# Nanobody substitutions against a DUF4440 protein

An aspartate carries its negative charge on a helix beside a largely nonpolar stretch of β-strand. Helix and strand together form the site addressed here, on a DUF4440 domain-containing protein from Pseudomonadota. All structures and effects below come from computation, not experiment.

Target: MATSIHGNQTMNETDEVLAVAGRRATAMMAADVEGVALLLDERCVYTHSSGLTDTKESYIAALRKQAYIYHAVETVAVEHAVIIGHLVILNSVMRVSMTVKATGTSVDRKIKVTEMWVRDQEGPGWKLLISHSTNLA

Starting nanobody: QVQLVESGGGLVRPGGSLRLSCAASGSISNLNIMGWYRQAPGKQRELVARIIFKTLTEYADSVKGRFTISRDNAKNAVYLQMNSLKPEDTAVYYCNAHDIFDPKDNYWGQGTQVTVSS

Predicted starting complex, target first:
Amino acid sequence: MATSIHGNQTMNETDEVLAVAGRRATAMMAADVEGVALLLDERCVYTHSSGLTDTKESYIAALRKQAYIYHAVETVAVEHAVIIGHLVILNSVMRVSMTVKATGTSVDRKIKVTEMWVRDQEGPGWKLLISHSTNLA
Amino acid sequence: QVQLVESGGGLVRPGGSLRLSCAASGSISNLNIMGWYRQAPGKQRELVARIIFKTLTEYADSVKGRFTISRDNAKNAVYLQMNSLKPEDTAVYYCNAHDIFDPKDNYWGQGTQVTVSS
């Protein structure tokens, strides 16, 4: 298992992805739609805890309409981090507090999220390729 | 504003055990990475073990299987259980806590000496 500090590739990539995931969370809470868009891979598949699946285009369109207003997007725990080539897979518990504009419904719950981050081929950094969320009781 | 204070170092024979403690004063709610580093004379400081967002742990290869890091959020404390100690584990051990999202929020303790010798 390559958890060695002297195998810095593994630790550096995990740190980079944890930081960029935090930048996405901050952008979501700030309603910074372009900031979010910059962190999504063009091929992104985004499955919400409701089971709704978005593409990058449909997710960003929903954010522009303020269909979701995020009050908190917080990493509670990171349970697994796996590096496979140029991918980093995070499995985390997150707290999400939000209002769904269409219904006025407020949600504040913990979710389990698996995220796949891919190294950006056009610049430094990472882009979110897959997000898949499951509600926790 | 955050101060980290290490304790639990000392002299121990090879094969022995020590438990290091790092207590934090001040607010550490945003410090999502905590860990232990060590520095032997004439060497660079190196990561020994860290815990990320409460649950994910990472260890240096040289200590894997012998050292265990844990965190007690209620006490604002981090611990390093060191078993099967070897002379090459001799070093000053430093506690570190930082926010992965803000490099300016990075705090170090003053260190505690661990000496493993016959």
């Amino acid at each position: 298992m390559a958890t060695s500090i002297h195998g810095n590739q593994t630790m550096n990539e995990t740190d980079e992805v944890l930081a960029v995931a935090g930048r996405r969370a901050t952008a979501m809470m700030a309603a910074d739609v372009e900031g979010v868009a910059l962190l999504l891979d063009e091929r992104c598949v985004y499955t919400h805890s409701s089971g709704l699946t978005d593409t990058k285009e449909s997710y960003i369109a929903a954010l522009r309409k303020q269909a979701y207003i995020y009050h908190a997007v917080e990493t509670v725990a990171v349970e697994h981090a796996v590096i496979i080539g140029h991918l980093v897979i995070l499995n985390s518990v997150m707290r999400v507090s939000m209002t769904v504009k269409a219904t006025g419904t407020s949600v504040d719950r913990k979710i389990k999220v698996t995220e796949m981050w891919v190294r950006d081929q056009e610049g430094p950094g990472w882009k979110l390729l897959i997000s898949h969320s499951t509600n926790l009781a | 504003q955050v101060q980290l204070v290490e304790s639990g170092g000392g002299l121990v024979r090879p094969g022995g055990s020590l438990r290091l403690s790092c207590a934090a004063s001040g607010s550490i709610s945003n410090l999502n990475i905590m860990g232990w580093y060590r520095q032997a004379p004439g060497k660079q400081r190196e990561l020994v073990a860290r815990i990320i967002f409460k649950t994910l742990t990472e260890y240096a290869d040289s200590v894997k299987g012998r050292f265990t890091i844990s965190r007690d959020n209620a006490k604002n404390a981090v611990y390093l259980q060191m078993n099967s100690l070897k002379p090459e584990d001799t070093a000053v051990y430093y506690c570190n806590a930082h926010d992965i999202f803000d490099p300016k929020d990075n705090y170090w303790g003053q260190g505690t000496q661990v000496t493993v010798s016959s």

Numbering is sequential along each chain rather than by an antibody scheme. The nanobody begins with CDR2 (Phe53, Thr55, Leu56) along the strand around target Val78. Its Arg50, also in CDR2, forms a salt bridge with that aspartate, Asp15, while Ile100 and Phe101 of CDR3 lie on the helix. Each mutant is made from the running best and compared with it, and every substitution is in the nanobody.

## Glutamate in place of Lys54, arginine in place of Thr55, glutamine in place of Glu58

Thr55 hydrogen-bonds to the backbone of target Val78. Lys54 only grazes the strand, and Glu58 brushes target Thr3 and Thr14. The combination is predicted to be beneficial and becomes the running best.

Arg55 lies against target Ala77 and Glu79, forming a salt bridge with the latter. Phe53 gains contact with target Leu18 and a backbone hydrogen bond to Val78. The charge pair plausibly helps, though no substitution is isolated.

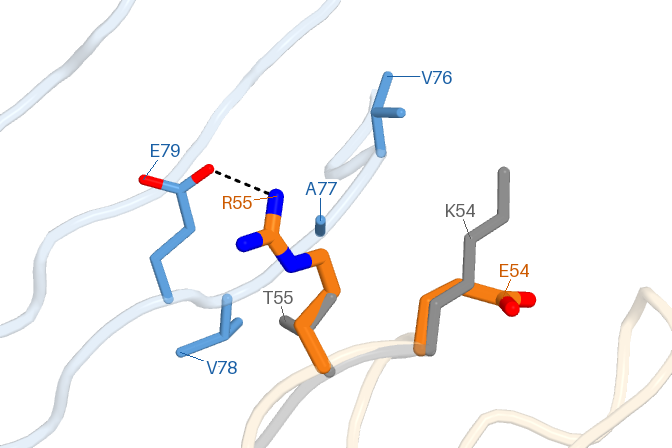
Arg55 and Glu54 near target Val76 to Glu79, with old side chains gray, new ones orange and target residues blue. Throughout, dashed lines are the polar contacts of just the one model drawn; only those that persist from model to model count as bonds in the text.

## Lysine in place of His98

His98, in CDR3, has no steady contact with the target. Predicted binding is stronger with lysine, which is carried forward.

Lys98 joins Arg50 in pairing with target Asp15, probably because it is longer than histidine and more reliably charged. Arg50 also settles against target Met11, and Gln58 hydrogen-bonds to Thr14.

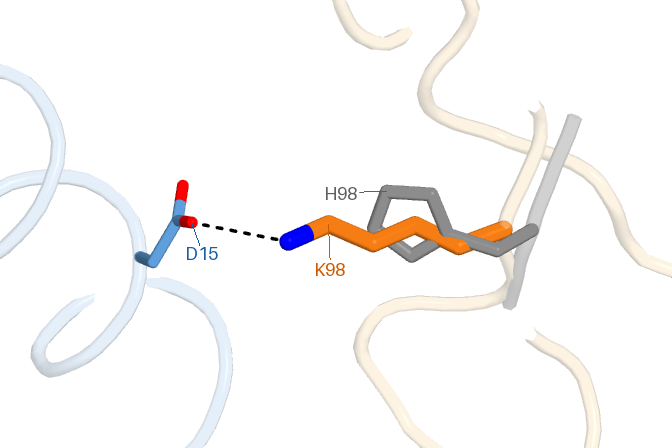
Lysine in place of His98, beside target Asp15.

## Tyrosine in place of Leu56, leucine in place of Tyr59, valine in place of Ile100

Leu56 pairs backbones with target Val78 and rests on Val78, His80 and Ala81. Ile100 touches target Asp15, while CDR2's Tyr59 makes no lasting contact. The set is predicted to be neutral, so the running best stands.

Tyr56 keeps leucine's contacts and hydrogen-bonds to the backbone of target Ala81, Val100 adds Leu18, and Leu59 stays unengaged. Extra contacts need not bring a gain.

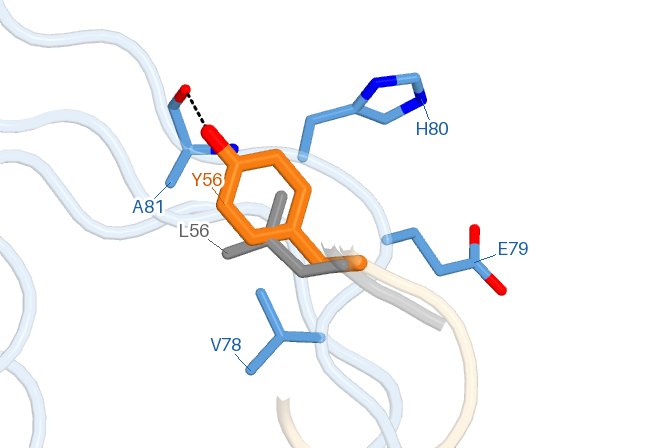
Tyrosine in place of Leu56, near target Val78 to Ala81.

## Asparagine in place of both Arg50 and Arg55, phenylalanine in place of Gln58

The arginines pair with target Asp15 and Glu79, Arg50 also hydrogen-bonds to the Met11 backbone, and Gln58 bonds to Thr14. Predicted binding is far weaker, and the mutant is dropped.

No reliable complex emerges. Removing positive charge opposite both acids is a likely cause.

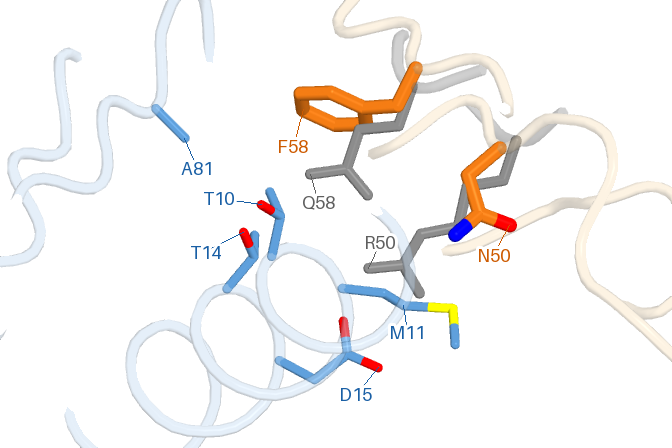
Phe58 and Asn50 overlaid on the earlier pose, near target Met11, Thr14 and Asp15.

## Asparagine in place of Arg50, valine in place of Ile52, isoleucine in place of Leu56

Arg50 grips target Met11 and Asp15, Leu56 holds the strand, and Ile52 in CDR2 skims Thr14, Leu18 and Val78. Together these substitutions are predicted to be strongly deleterious and are not kept.

The nanobody shifts. Asn50 only brushes target Asn12 and Asp15, Ile56 moves onto Glu79 and His80, and both Phe53 and position 56 lose their backbone bonds to Val78. A new bond from Arg55 to the Glu79 backbone apparently cannot compensate.

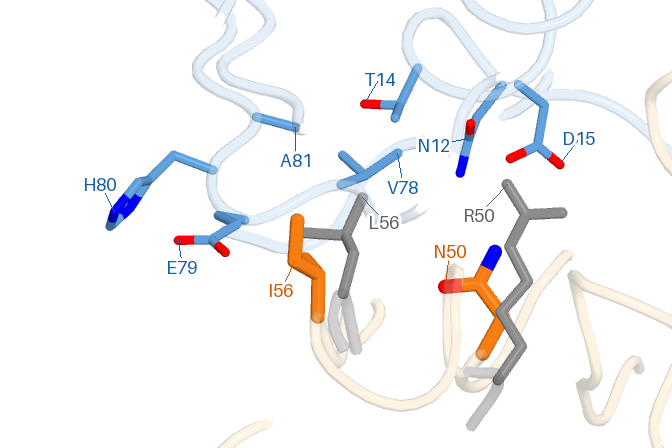
Ile56 and Asn50 with target Asp15 and Val78 to Ala81.

## Arginine in place of Leu56

Leu56 covers target Val78, His80 and Ala81. With arginine, predicted binding is much weaker, and leucine stays.

The model finds no convincing placement, perhaps because this largely nonpolar patch accommodates a charge poorly.

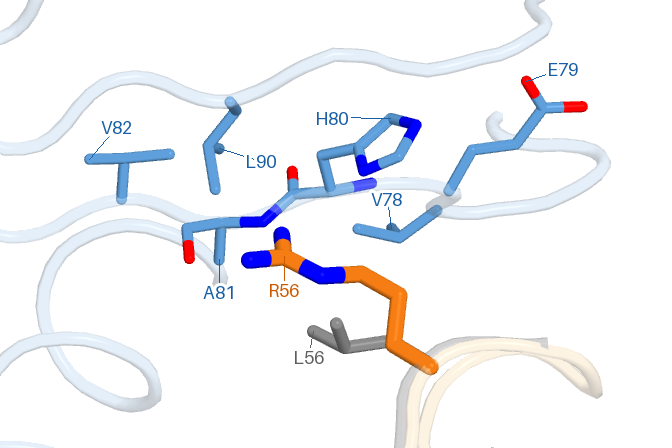
Arg56 overlaid on the earlier pose, near target Val78 to Val82 and Leu90.

## Tyrosine in place of Arg50

Arg50 engages both target Met11 and Asp15. Tyrosine is predicted to be severely deleterious and is discarded.

The binding mode becomes uncertain. A neutral ring cannot form the salt bridge and may fit badly where a flexible chain lay.

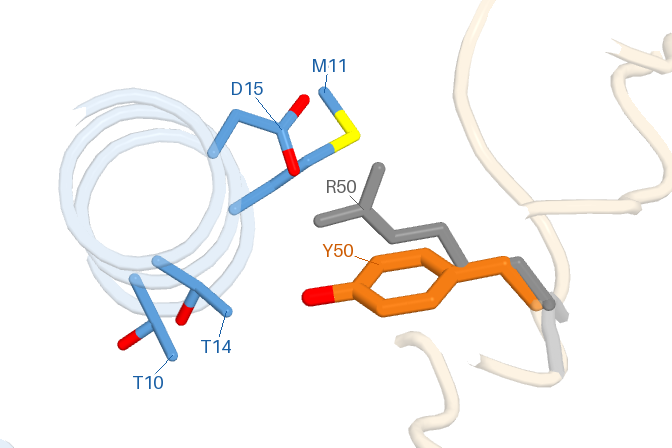
Tyr50 overlaid on the earlier pose, near target Met11, Thr14 and Asp15.

## Leucine in place of Phe53, glutamine in place of Ile100, glycine in place of Phe101

Phe53 sits on target Thr75, Ala77 and Val78, Ile100 on Asp15, and Phe101 on Ala19 and Gly22. This mutant's predicted binding is far weaker, leaving the running best unchanged.

It has no dependable pose, plausibly because nonpolar cover is lost on strand and helix at once.

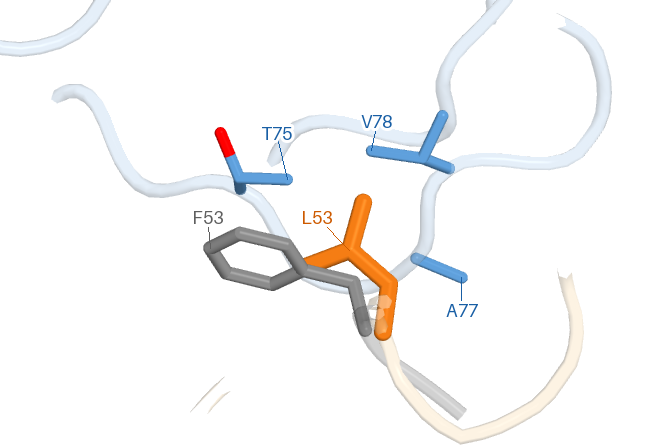
Leu53 overlaid on the earlier pose, near target Thr75, Ala77 and Val78.

## Alanine in place of Arg50, tryptophan in place of Phe53, glutamine in place of Arg55

The arginines supply salt bridges to target Asp15 and Glu79, and Phe53 lies against the strand. The trio is predicted to be highly deleterious and is set aside.

No trustworthy interface forms. The lost charges could suffice to explain this, so tryptophan's own effect is unknown.

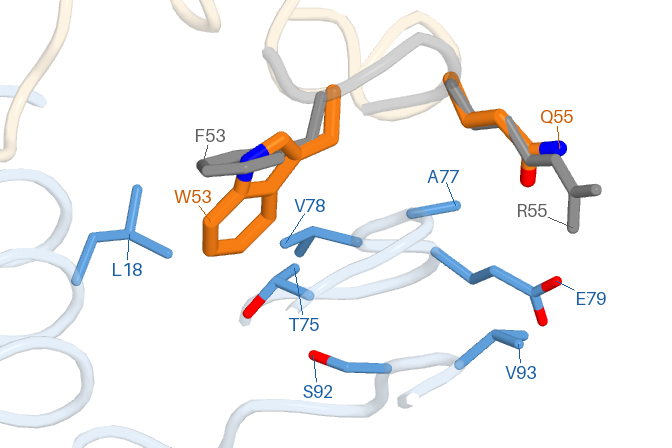
Trp53 and Gln55 overlaid on the earlier pose, near target Leu18 and Thr75 to Glu79.

## Arginine in place of Phe101

Phe101 rests on target Ala19 and Gly22. Predicted binding becomes much weaker, so the ring is retained.

The mutant does not dock convincingly. Alanine and glycine leave a flat patch of helix that probably suits a ring better than a charged chain.

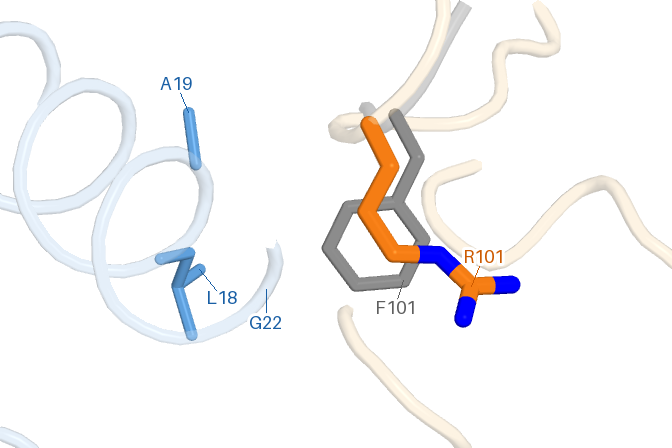
Arginine in place of Phe101, near target Leu18, Ala19 and Gly22.

## Methionine in place of Phe53, histidine in place of both Gln58 and Lys98

Phe53 contacts the strand, Gln58 bonds to target Thr14, and Lys98 pairs with Asp15. The mutant is predicted to be strongly deleterious and goes no further.

Its placement is unresolved. Earlier designs docked with His98, so suspicion falls more on the other substitutions.

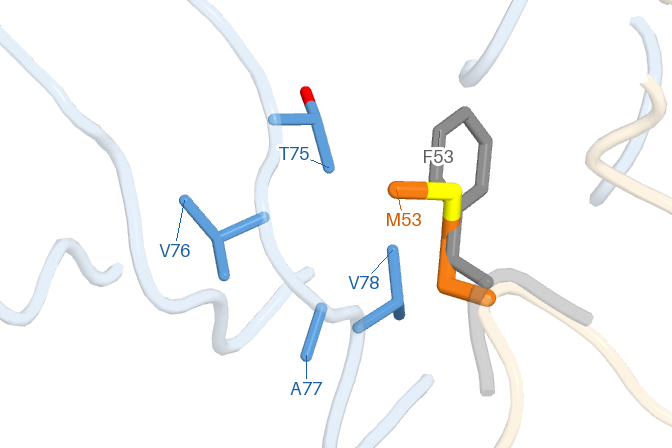
Met53 overlaid on the earlier pose, near target Thr75 to Val78.

## Threonine in place of Phe53, phenylalanine in place of Leu56, histidine in place of Ile100

Phe53 and Leu56 both pair backbones with target Val78, and Ile100 touches Asp15. Predicted binding is far weaker, and the running best holds.

No credible complex results. Since position 56 accepts tyrosine, shrinking Phe53 or introducing His100 seems the likelier cause.

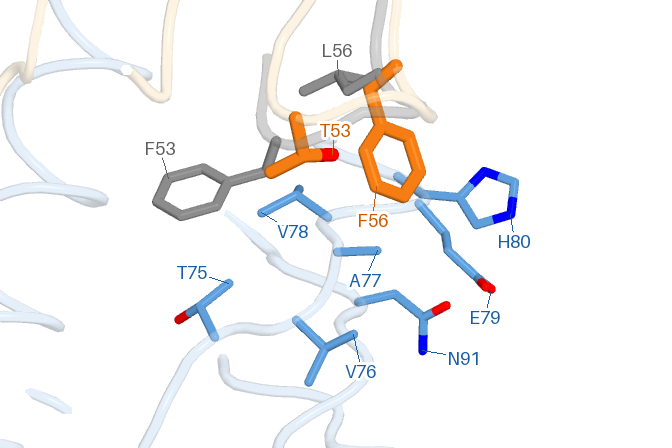
Phe56 and Thr53 overlaid on the earlier pose, near target Thr75 to His80.

## Isoleucine in place of Leu56

Leu56 lies over target Val78, His80 and Ala81. Its isomer is predicted to be severely deleterious and is rejected.

No pose can be trusted, so contacts offer no explanation. Branching next to the backbone, which leucine and tyrosine lack, may crowd the strand pairing.

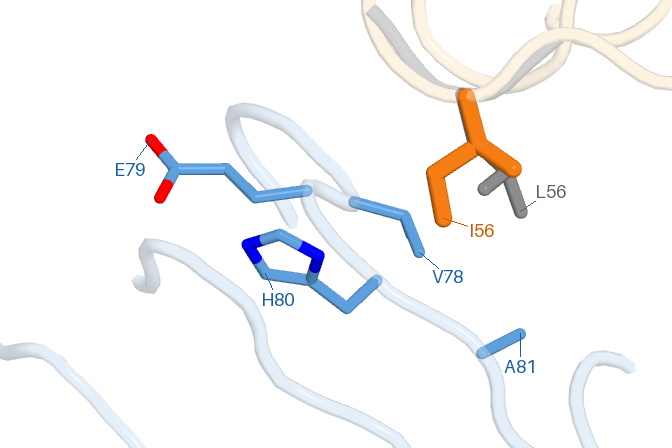
Ile56 overlaid on the earlier pose, near target Val78 to Ala81.

## Tyrosine in place of both Leu56 and Phe101, asparagine in place of Asp99, valine in place of Ile100

Leu56 holds the strand, Ile100 and Phe101 touch the helix, and Asp99 in CDR3 has no steady partner. Predicted binding is stronger, making this the running best.

Tyr56 again bonds to target Ala81, Val100 reaches Leu18, and Tyr101 preserves the ring's contacts. Arg55 packs less against Glu79 but keeps its salt bridge. Asn99 remains unengaged, though removing a negative charge facing an acidic site might help. The contacts do not explain why this set outperforms the earlier one containing Tyr56 and Val100.

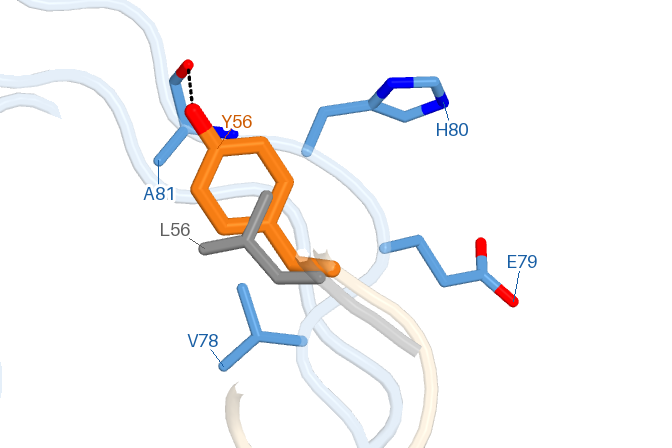
Tyrosine in place of Leu56, alongside target Val78 to Ala81.

## Histidine in place of Phe53, tyrosine in place of Glu54, lysine in place of Arg55

Phe53 spans target Leu18 and the strand, Glu54 grazes Val76 and Ala77, and Arg55 pairs with Glu79. The changes are predicted to be highly deleterious and are abandoned.

The model gives no firm pose. Lysine conserves the charge, so a polar ring at position 53 is one plausible culprit.

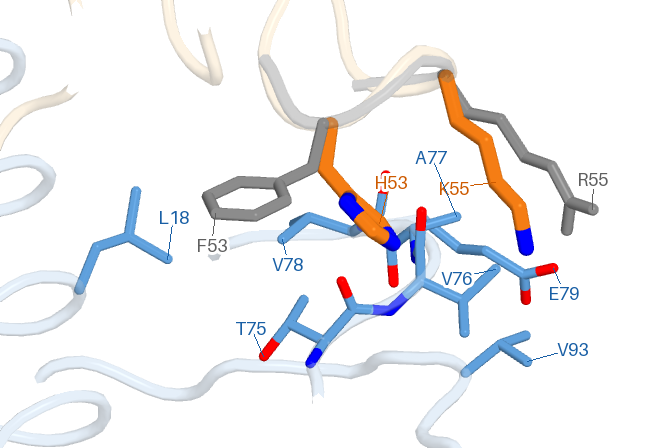
His53 and Lys55 overlaid on the earlier pose, near target Leu18 and Thr75 to Glu79.

## Leucine in place of Tyr59

Tyr59 has no persistent target contact. Leucine is predicted to be beneficial and enters the running best.

Leu59 makes backbone hydrogen bonds with target Thr3 and Ile5, on the N-terminal strand. Its side chain presumably acts indirectly, and context seems to matter, since Leu59 made no such bonds in the earlier neutral mutant.

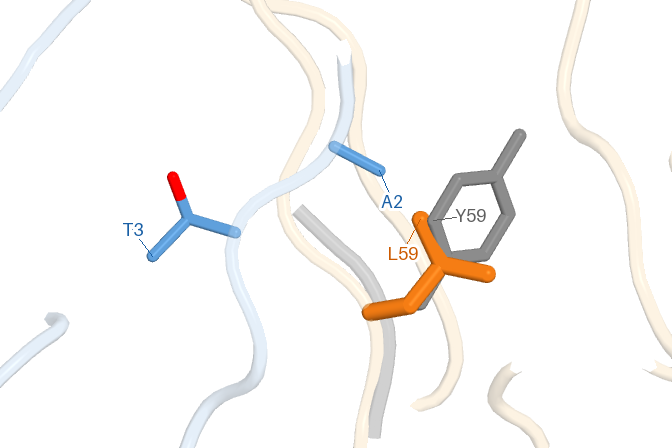
Leucine in place of Tyr59, near target Ala2 and Thr3.

## The resulting nanobody

That mutant is the overall best, with a confidently modelled interface and predicted binding far stronger than at the start.

Final nanobody: QVQLVESGGGLVRPGGSLRLSCAASGSISNLNIMGWYRQAPGKQRELVARIIFERYTQLADSVKGRFTISRDNAKNAVYLQMNSLKPEDTAVYYCNAKNVYDPKDNYWGQGTQVTVSS

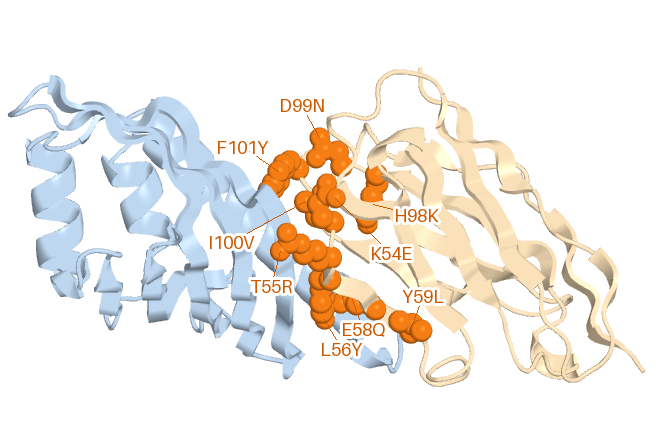
The final complex, with the target pale blue, the nanobody pale orange and side chains differing from the start as orange spheres.

## What this target wants

The predictions favor positive charge opposite the target's acids: Arg50 and Lys98 at Asp15, and Arg55 at Glu79. They favor rings on its nonpolar patches, with Phe53 between Leu18 and the Val78 strand, and phenylalanine or tyrosine at 101 over Ala19 and Gly22. Position 56 suits leucine or tyrosine, and position 100 isoleucine or valine.

Backbone pairing completes the modelled interface. Nanobody Phe53 and Tyr56 pair with target Val78, while Thr57, Leu59 and Asp61 follow the N-terminal strand. Nearby, framework Tyr37 and Leu47 cover target Met11.

The predictions argue against replacing Arg50, placing arginine at 56 or 101, or using isoleucine at 56. Every mutant lacking Phe53 also fares much worse, although each carries other substitutions too.